Gripping a small helical protein rich in acidic residues poses a mixed chemical problem. Its exposed hydrophobic side chains offer something to pack against, but they lie among charged groups that are costly to pull out of water. Here an antibody Fv faced such a site on a DUF7273 domain-containing protein from Caudoviricetes.

Target sequence: MSFHGTEHDARHDISNELWTVSELLDAEGNASAARDARDAAVNVAHGVISVNRGIKAICKYENLLEGN

Starting Fv: VH: QVQLVESGGGLVKPGGSLRLSCAASGFTPPPPYMTWIRQAPGQGLEWVSYINSNNGATYYADSVKGRFTISRDNAKNSLFLQMNSLRVEDTAVYYCARRRLFMGFSVWGQGTTVTVSS VL: DIQMTQSPSSLSASVGDRVTITCRASQSSFIVVNWYQQKPGKAPKLLIYANDLLESGVPSRFSGSGSGTDFTLTISSLQPEDFATYYCQQSDLSGPWTFGQGTRLEIK

Folding the sequences together gives this model.
């Protein structure tokens, strides 16, 4: 399938992943990081931050789940 | 301290089948994007297949599509690669690797060797 | 598939040298590049992910840069343990995730 679709598609996929990570962070009791991840999800979807910054946010919050 | 241990490699004739296993341990939450990567003797790395542990979607390199099947057992934290209709060019060390989105393959197993030879 | 082309295929250098290895993607897209080091008989080791983020435990002499189609791995002062083969690897959300053909870094 297309993994290099439109910018809108990329932003949507990144936003969805940030939202998923936020739910995992909530489940671990890290409500502050969860809230921040949801903010990033909204911001990448609406173009407030770049796609690259959205990708870096995914990396950041997934690292927190690993205890990094 | 995530660990991945591959098994199931061996010597097989062209046209044969093998089933590779990868046991994962030491991780929480459930790992997304478990992946098989192979390396033929003296050659570079080739992505083979991955499965999205969250939704079960599977993806294959064109070179193995229709011949290999990836699957998982979440209860046992295990990944499998069923390899059918094996060819000499499938000869390689097969690695199991864990990927998180965009973070690359941070955890690799030791590899299991598959040799396809008459 | 997106092809990743590494340059050079092999390189000779001395301890203390600054080394750069380049990786070029066949098309511009929303990808990032990861970099790996592999020594003979061992699994690859992740060095850099998401273009320029340093993996935990990797020495700071390794750095990454680039965007679009052109990406670079730099070793600022080569050490004896850095002689290895280096691979770039493109990454996006869904794959396929292709590797460059590798760059062999040798002494001298």
């Amino acid at each position: 399938m297309s993994f290099h679709g439109t910018e809108h598609d990329a932003r949507h996929d990144i936003s969805n992943e940030l939202w998923t990570v936020s739910e995992l962070l909530d489940a671990e009791g890290n409500a502050s990081a969860a809230r921040d991840a949801r903010d990033a999800a909204v911001n990448v979807a609406h173009g407030v931050i770049s796609v690259n910054r959205g990708i870096k946010a995914i990396c950041k919050y997934e690292n927190l789940l690993e205890g990094n | 301290q995530v660990q991945l241990v591959e098994s199931g490699g061996g010597l097989v004739k062209p046209g044969g089948s093998l089933r590779l296993s990868c046991a994962a341990s030491g991780f929480t939450p459930p790992p997304p994007y478990m992946t098989w990567i192979r390396q033929a003797p003296g050659q570079g790395l080739e992505w083979v297949s991955y499965i999205n542990s969250n939704n079960g979607a599977t993806y294959y390199a064109d070179s193995v599509k229709g011949r290999f099947t990836i699957s998982r057992d979440n209860a046992k934290n295990s990944l499998f690669l069923q390899m059918n209709s094996l060819r000499v060019e499938d000869t390689a060390v097969y690695y199991c690797a864990r990927r998180r989105l965009f973070m690359g393959f941070s955890v690799w197993g030791q590899g299991t060797t598959v040799t396809v030879s008459s | 598939d997106i092809q990743m082309t590494q340059s050079p295929s092999s390189l000779s250098a001395s301890v203390g040298d600054r080394v750069t290895i380049t990786c070029r993607a066949s098309q511009s897209s929303f990808i990032v590049v990861n970099w790996y080091q592999q020594k003979p008989g061992k699994a690859p080791k992740l060095l850099i992910y998401a273009n320029d983020l340093l993996e935990s435990g990797v020495p700071s002499r390794f750095s990454g840069s680039g965007s679009g189609t052109d990406f670079t791995l730099t070793i600022s002062s080569l050490q004896p343990e850095d002689f290895a083969t280096y691979y770039c690897q493109q990454s996006d959300l869904s794959g396929p995730w292709t590797f460059g053909q590798g760059t062999r870094l040798e002494i001298k």

All structures were predicted, and effects on binding were judged from those models rather than measured. H: and L: mark the binder's heavy and light chains, target residues have no prefix, and numbering runs sequentially along each chain. Each mutant was built on the best design so far, called the reference, and compared with it.

## H:Met103 to Ile

In CDR-H3, H:Met103 rested against Cys59 and Asn63. In terms of predicted binding, replacing it with Ile was neither a gain nor a loss.

Ile kept Cys59 and traded Asn63 for Glu62, while H:Phe102 reached Phe3 and L:Leu93 reached Phe3 and Glu17. Either hydrophobic shape apparently fitted, and Met stayed.

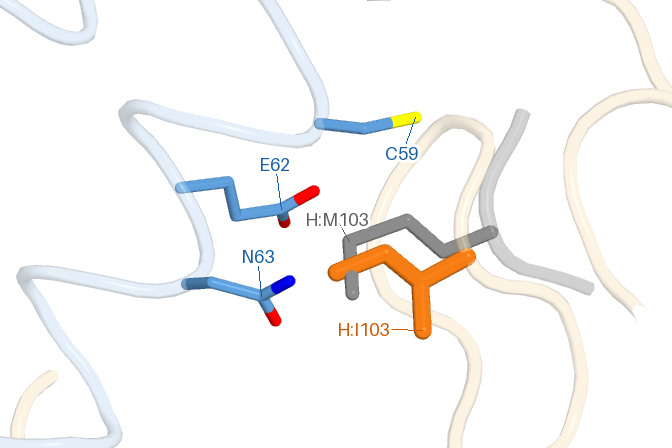
H:Met103 to Ile, with the old side chain gray, the new one orange, and target residues Cys59, Glu62 and Asn63 blue. The close-ups each come from a single predicted structure, whose polar contacts are dashed; the text goes by what most predictions agree on, which may be fewer bonds.

## L:Phe30 to Asp

The ring of L:Phe30 in CDR-L1 lay against Glu7, Ala10 and Val51. Asp, compared with the reference, was predicted to reduce affinity sharply.

The mutant could not be placed reliably on the target. Losing a broad nonpolar surface while putting a negative charge near Glu7 was the likely cause.

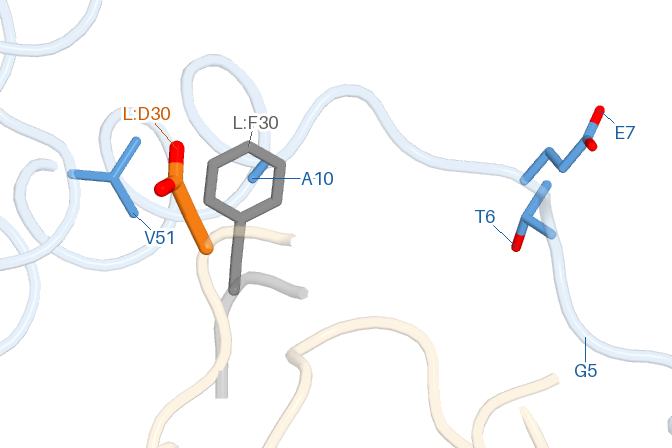
L:Phe30 to Asp beside Glu7, Ala10 and Val51.

## L:Gln90 to Ser

L:Gln90 in CDR-L3 only grazed Phe3. With Ser, the computed affinity stayed where it was.

The shorter side chain made no lasting contact, suggesting that the brush with Phe3 had been worth little.

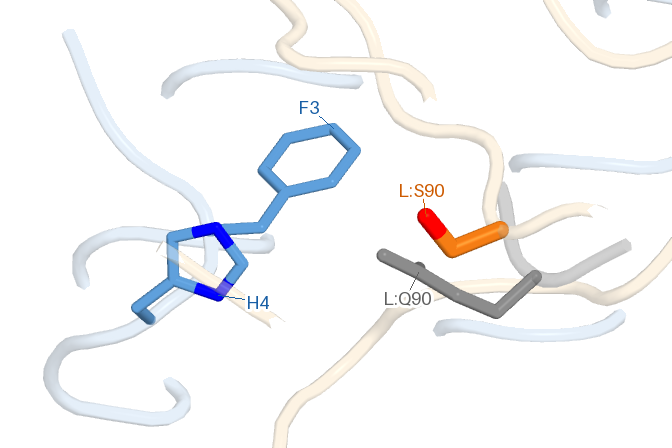
L:Gln90 to Ser near Phe3 and His4.

## H:Pro32 to Arg

H:Pro32 in CDR-H1 had no consistent partner on the target. Replacing it with Arg made for a better predicted binder, and this mutant became the reference.

Arg formed salt bridges with Glu17 and Glu62 and leaned on Leu24. Elsewhere, L:Ala50 met Lys56 and H:Arg100 stopped packing against Glu66. The gain probably came from a long, positive side chain reaching acids that proline could not.

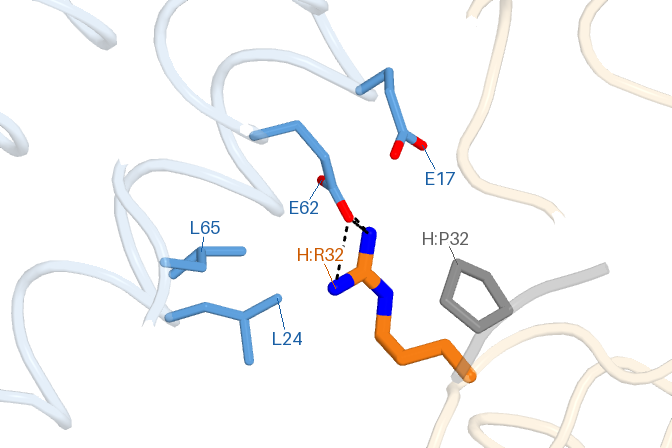
H:Pro32 to Arg among Glu17, Leu24, Glu62 and Leu65.

## L:Gly95 to His

L:Gly95 in CDR-L3 made no steady contact with the target. Modelled binding after its replacement with His was about the same.

His found no partner either, although L:Leu53 picked up Cys59. The position seemed too distant for the added ring to matter.

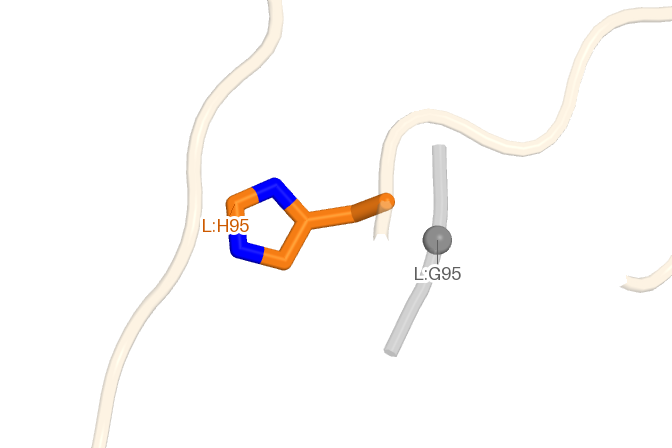
L:Gly95 to His, with no target residue close enough to draw.

## L:Asp92 to Thr

Also in CDR-L3, L:Asp92 sat against Phe3. In the prediction, Thr left complex formation essentially unaffected.

Thr let go of Phe3 and engaged nothing else, so that contact appeared dispensable.

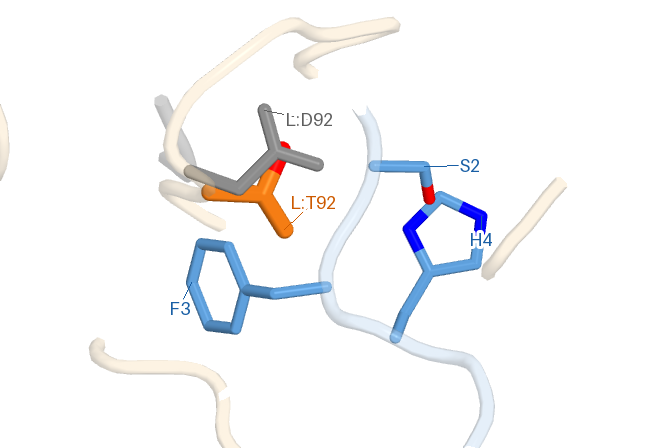
L:Asp92 to Thr near Ser2, Phe3 and His4.

## L:Asp92 to Glu

Glu lengthened the same neighbour of Phe3 by one methylene while retaining its charge. For computed binding, this was neither a step forward nor a step back.

Glu still touched Phe3. Together with the Thr result, this suggested that neither charge nor exact length mattered much here, and Asp remained.

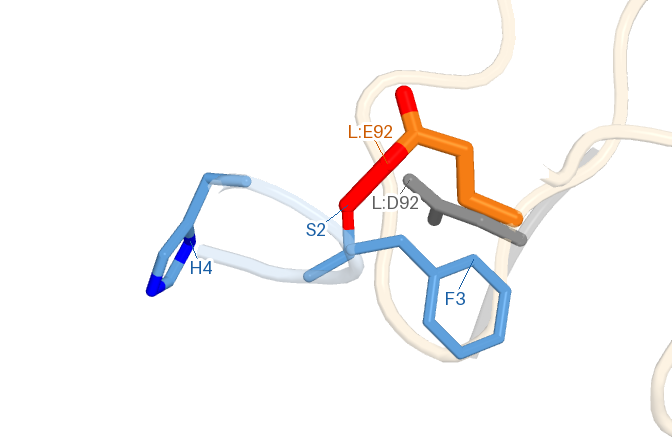
L:Asp92 to Glu beside Ser2, Phe3 and His4.

## H:Thr28 to Ile

H:Thr28 in CDR-H1 shared a backbone-to-backbone hydrogen bond with Gly67. Its replacement with Ile was predicted to preserve affinity.

That bond gave way to a glancing touch on Glu66, while L:Ser94 gained a hydrogen bond to the backbone of Ser2. These contacts near the target's ends may have been minor, or may have offset each other.

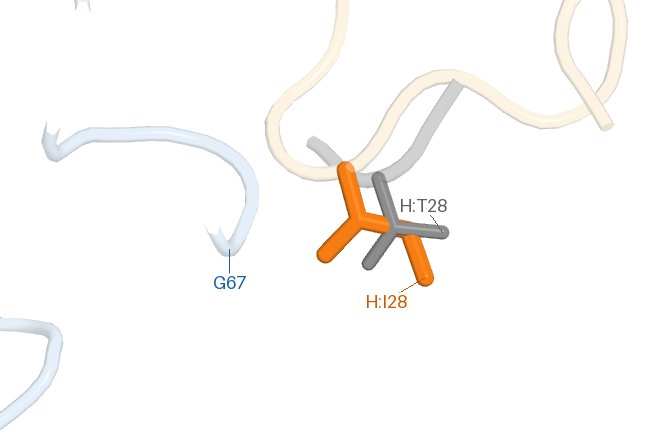
H:Thr28 to Ile next to Gly67.

## H:Phe102 to Met

H:Phe102 in CDR-H3 covered Ile55 and Ile58, neighbours on one helical face. With Met, the predicted affinity fell.

Met held Ile55 but not Ile58, and L:Ala50 lost Lys56. Although hydrophobic, a thin, flexible chain probably could not span the patch as a flat ring did.

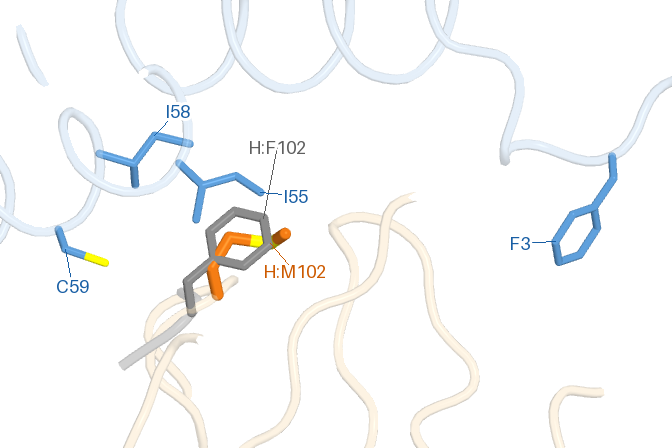
H:Phe102 to Met among Phe3, Ile55, Ile58 and Cys59.

## L:Phe30 to Arg

This replacement put a positive side chain where L:Phe30 met Glu7, Ala10 and Val51. It made for a worse binder in the models.

Arg retained only Ala10 and formed no salt bridge with Glu7. Since both charges had now fared poorly, the patch seemed to need nonpolar coverage despite the nearby acid.

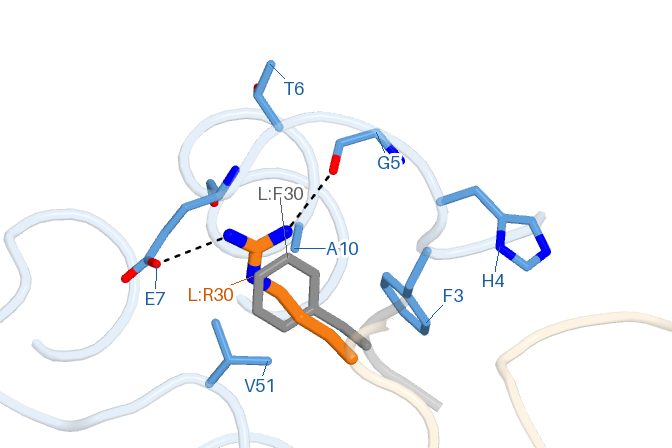
L:Phe30 to Arg near Phe3, Glu7, Ala10 and Val51.

## L:Ala50 to Glu

The small L:Ala50 in CDR-L2 was tucked against Lys56. Predicted binding after its replacement with Glu was far weaker.

No trustworthy arrangement of the complex emerged, so contacts could not explain the loss. Glu can pair with lysine, but here it may have lacked room, or been repelled by L:Asp52, the starting design's salt-bridge partner for Lys56.

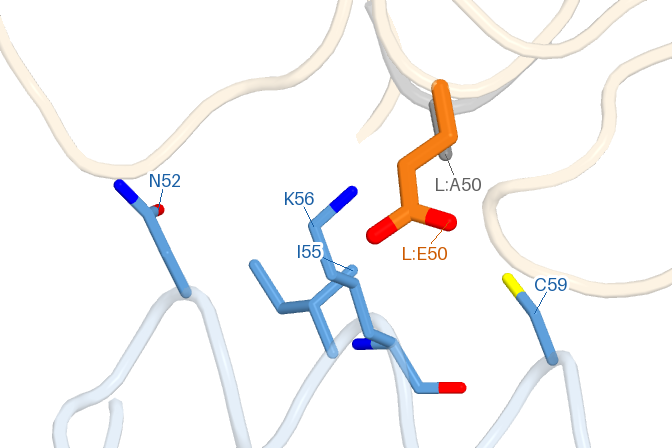
L:Ala50 to Glu beside Asn52, Ile55, Lys56 and Cys59.

## H:Leu101 to Asn

H:Leu101 in CDR-H3 pressed its nonpolar side chain against Glu17. Asn was predicted to favor complex formation, and it joined H:Arg32 in the new reference.

Asn hydrogen-bonded to Glu17, while L:Ile2 gained His4 and L:Leu53 gained Cys59. An amide can repay some of a carboxylate's lost hydration, which leucine cannot, and this plausibly explained the improvement.

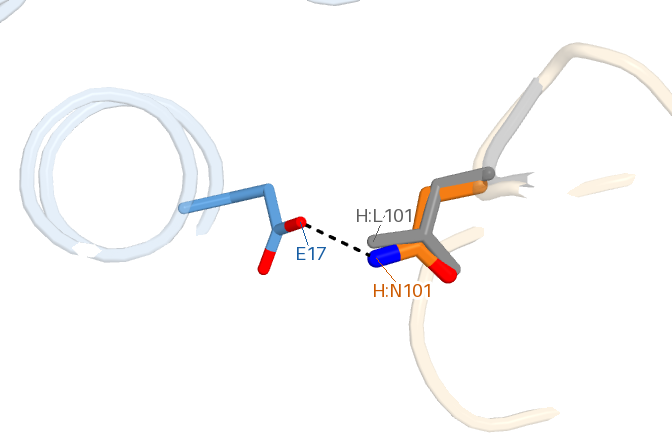
H:Leu101 to Asn next to Glu17.

## H:Arg98 to Val

H:Arg98 in CDR-H3 had formed a salt bridge with Glu66 at the start, but had no stable target contact in the reference. In terms of modelled binding, Val was a step backward.

Val also stayed off the target, but other contacts shifted. H:Arg100 exchanged its hydrogen bond to Asn63 for a salt bridge and a backbone hydrogen bond with Glu62, H:Asn101 touched Ile58, and L:Ala50 lost Lys56. These changes gave no clear explanation, though Arg may have supported the loop's shape or supplied useful positive charge.

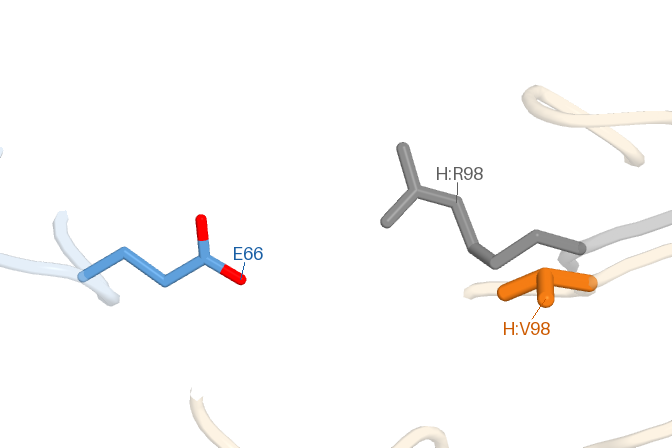
H:Arg98 to Val near Glu66.

## L:Phe30 to Tyr

Tyr added a hydroxyl to the ring lying on Glu7, Ala10 and Val51. Compared with the reference, it was predicted to maintain affinity.

Tyr kept those partners and added Phe3, while L:Leu53 slipped off Cys59. Unlike Asp and Arg, it preserved the aromatic ring, which was probably the important feature. With no clear gain, Phe stayed.

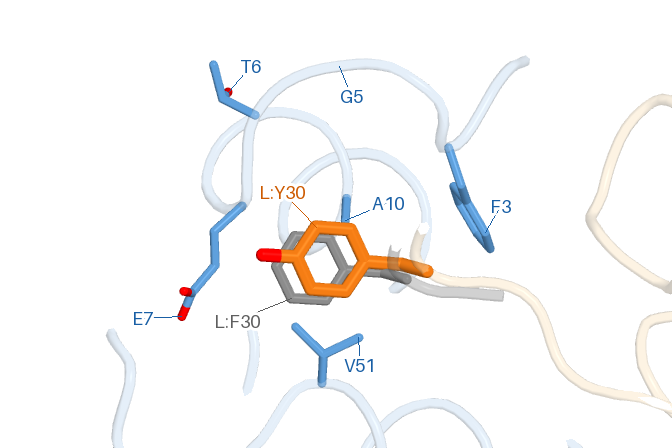
L:Phe30 to Tyr among Phe3, Glu7, Ala10 and Val51.

## H:Arg32 to Ser

H:Arg32 still bridged Glu17 and Glu62 and rested on Leu24. With Ser, the computed affinity dropped.

Ser held none of these partners, and L:Leu53 lost Cys59. H:Arg100 hydrogen-bonded to the backbone of Glu62, and H:Asn101 bonded to Glu62 and touched Ile58, without making up the difference. As both Pro and Ser trailed Arg, reach and positive charge were the likely requirements.

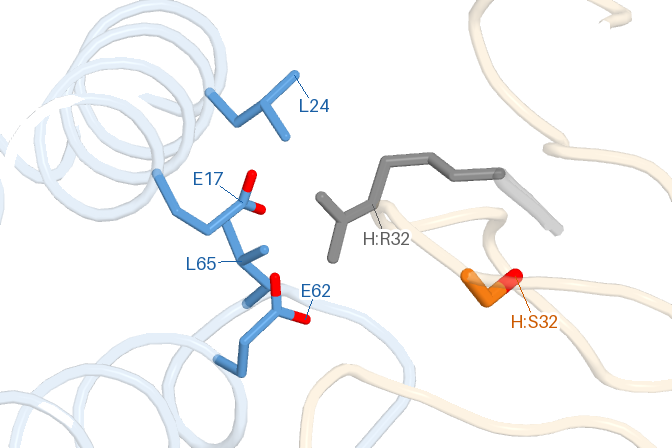
H:Arg32 to Ser among Glu17, Leu24, Glu62 and Leu65.

## What the target wanted

The best design carried two replacements, H:Pro32 to Arg and H:Leu101 to Asn. It was predicted to bind far better than the starting Fv, with moderate confidence in the modelled interface.

Final Fv: VH: QVQLVESGGGLVKPGGSLRLSCAASGFTPPPRYMTWIRQAPGQGLEWVSYINSNNGATYYADSVKGRFTISRDNAKNSLFLQMNSLRVEDTAVYYCARRRNFMGFSVWGQGTTVTVSS VL: DIQMTQSPSSLSASVGDRVTITCRASQSSFIVVNWYQQKPGKAPKLLIYANDLLESGVPSRFSGSGSGTDFTLTISSLQPEDFATYYCQQSDLSGPWTFGQGTRLEIK

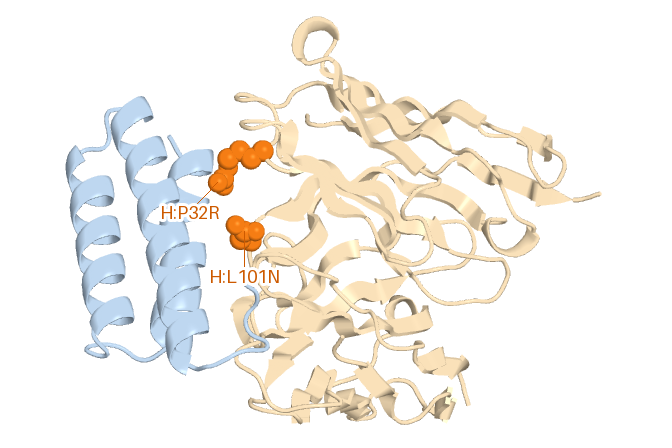
The final complex, with the target pale blue, the binder pale orange, and the replaced side chains H:Arg32 and H:Asn101 as orange spheres.

The predictions favored aromatic rings on the hydrophobic patches: Phe at H:102 over Ile55 and Ile58, and Phe or Tyr at L:30 over Ala10 and Val51. Met or Ile served at H:103 against Cys59. For the acidic patch, they favored a long cation at H:32, spanning Glu17 and Glu62, and a hydrogen-bond donor at H:101 facing Glu17. The replacements tried at H:28, L:90, L:92 and L:95 made little difference.

The models argued against either charge at L:30, a flexible chain in place of the ring at H:102, and a short side chain at H:32. They also preferred the small Ala to Glu at L:50, and Arg to Val at H:98, even when that Arg had no steady partner on the target.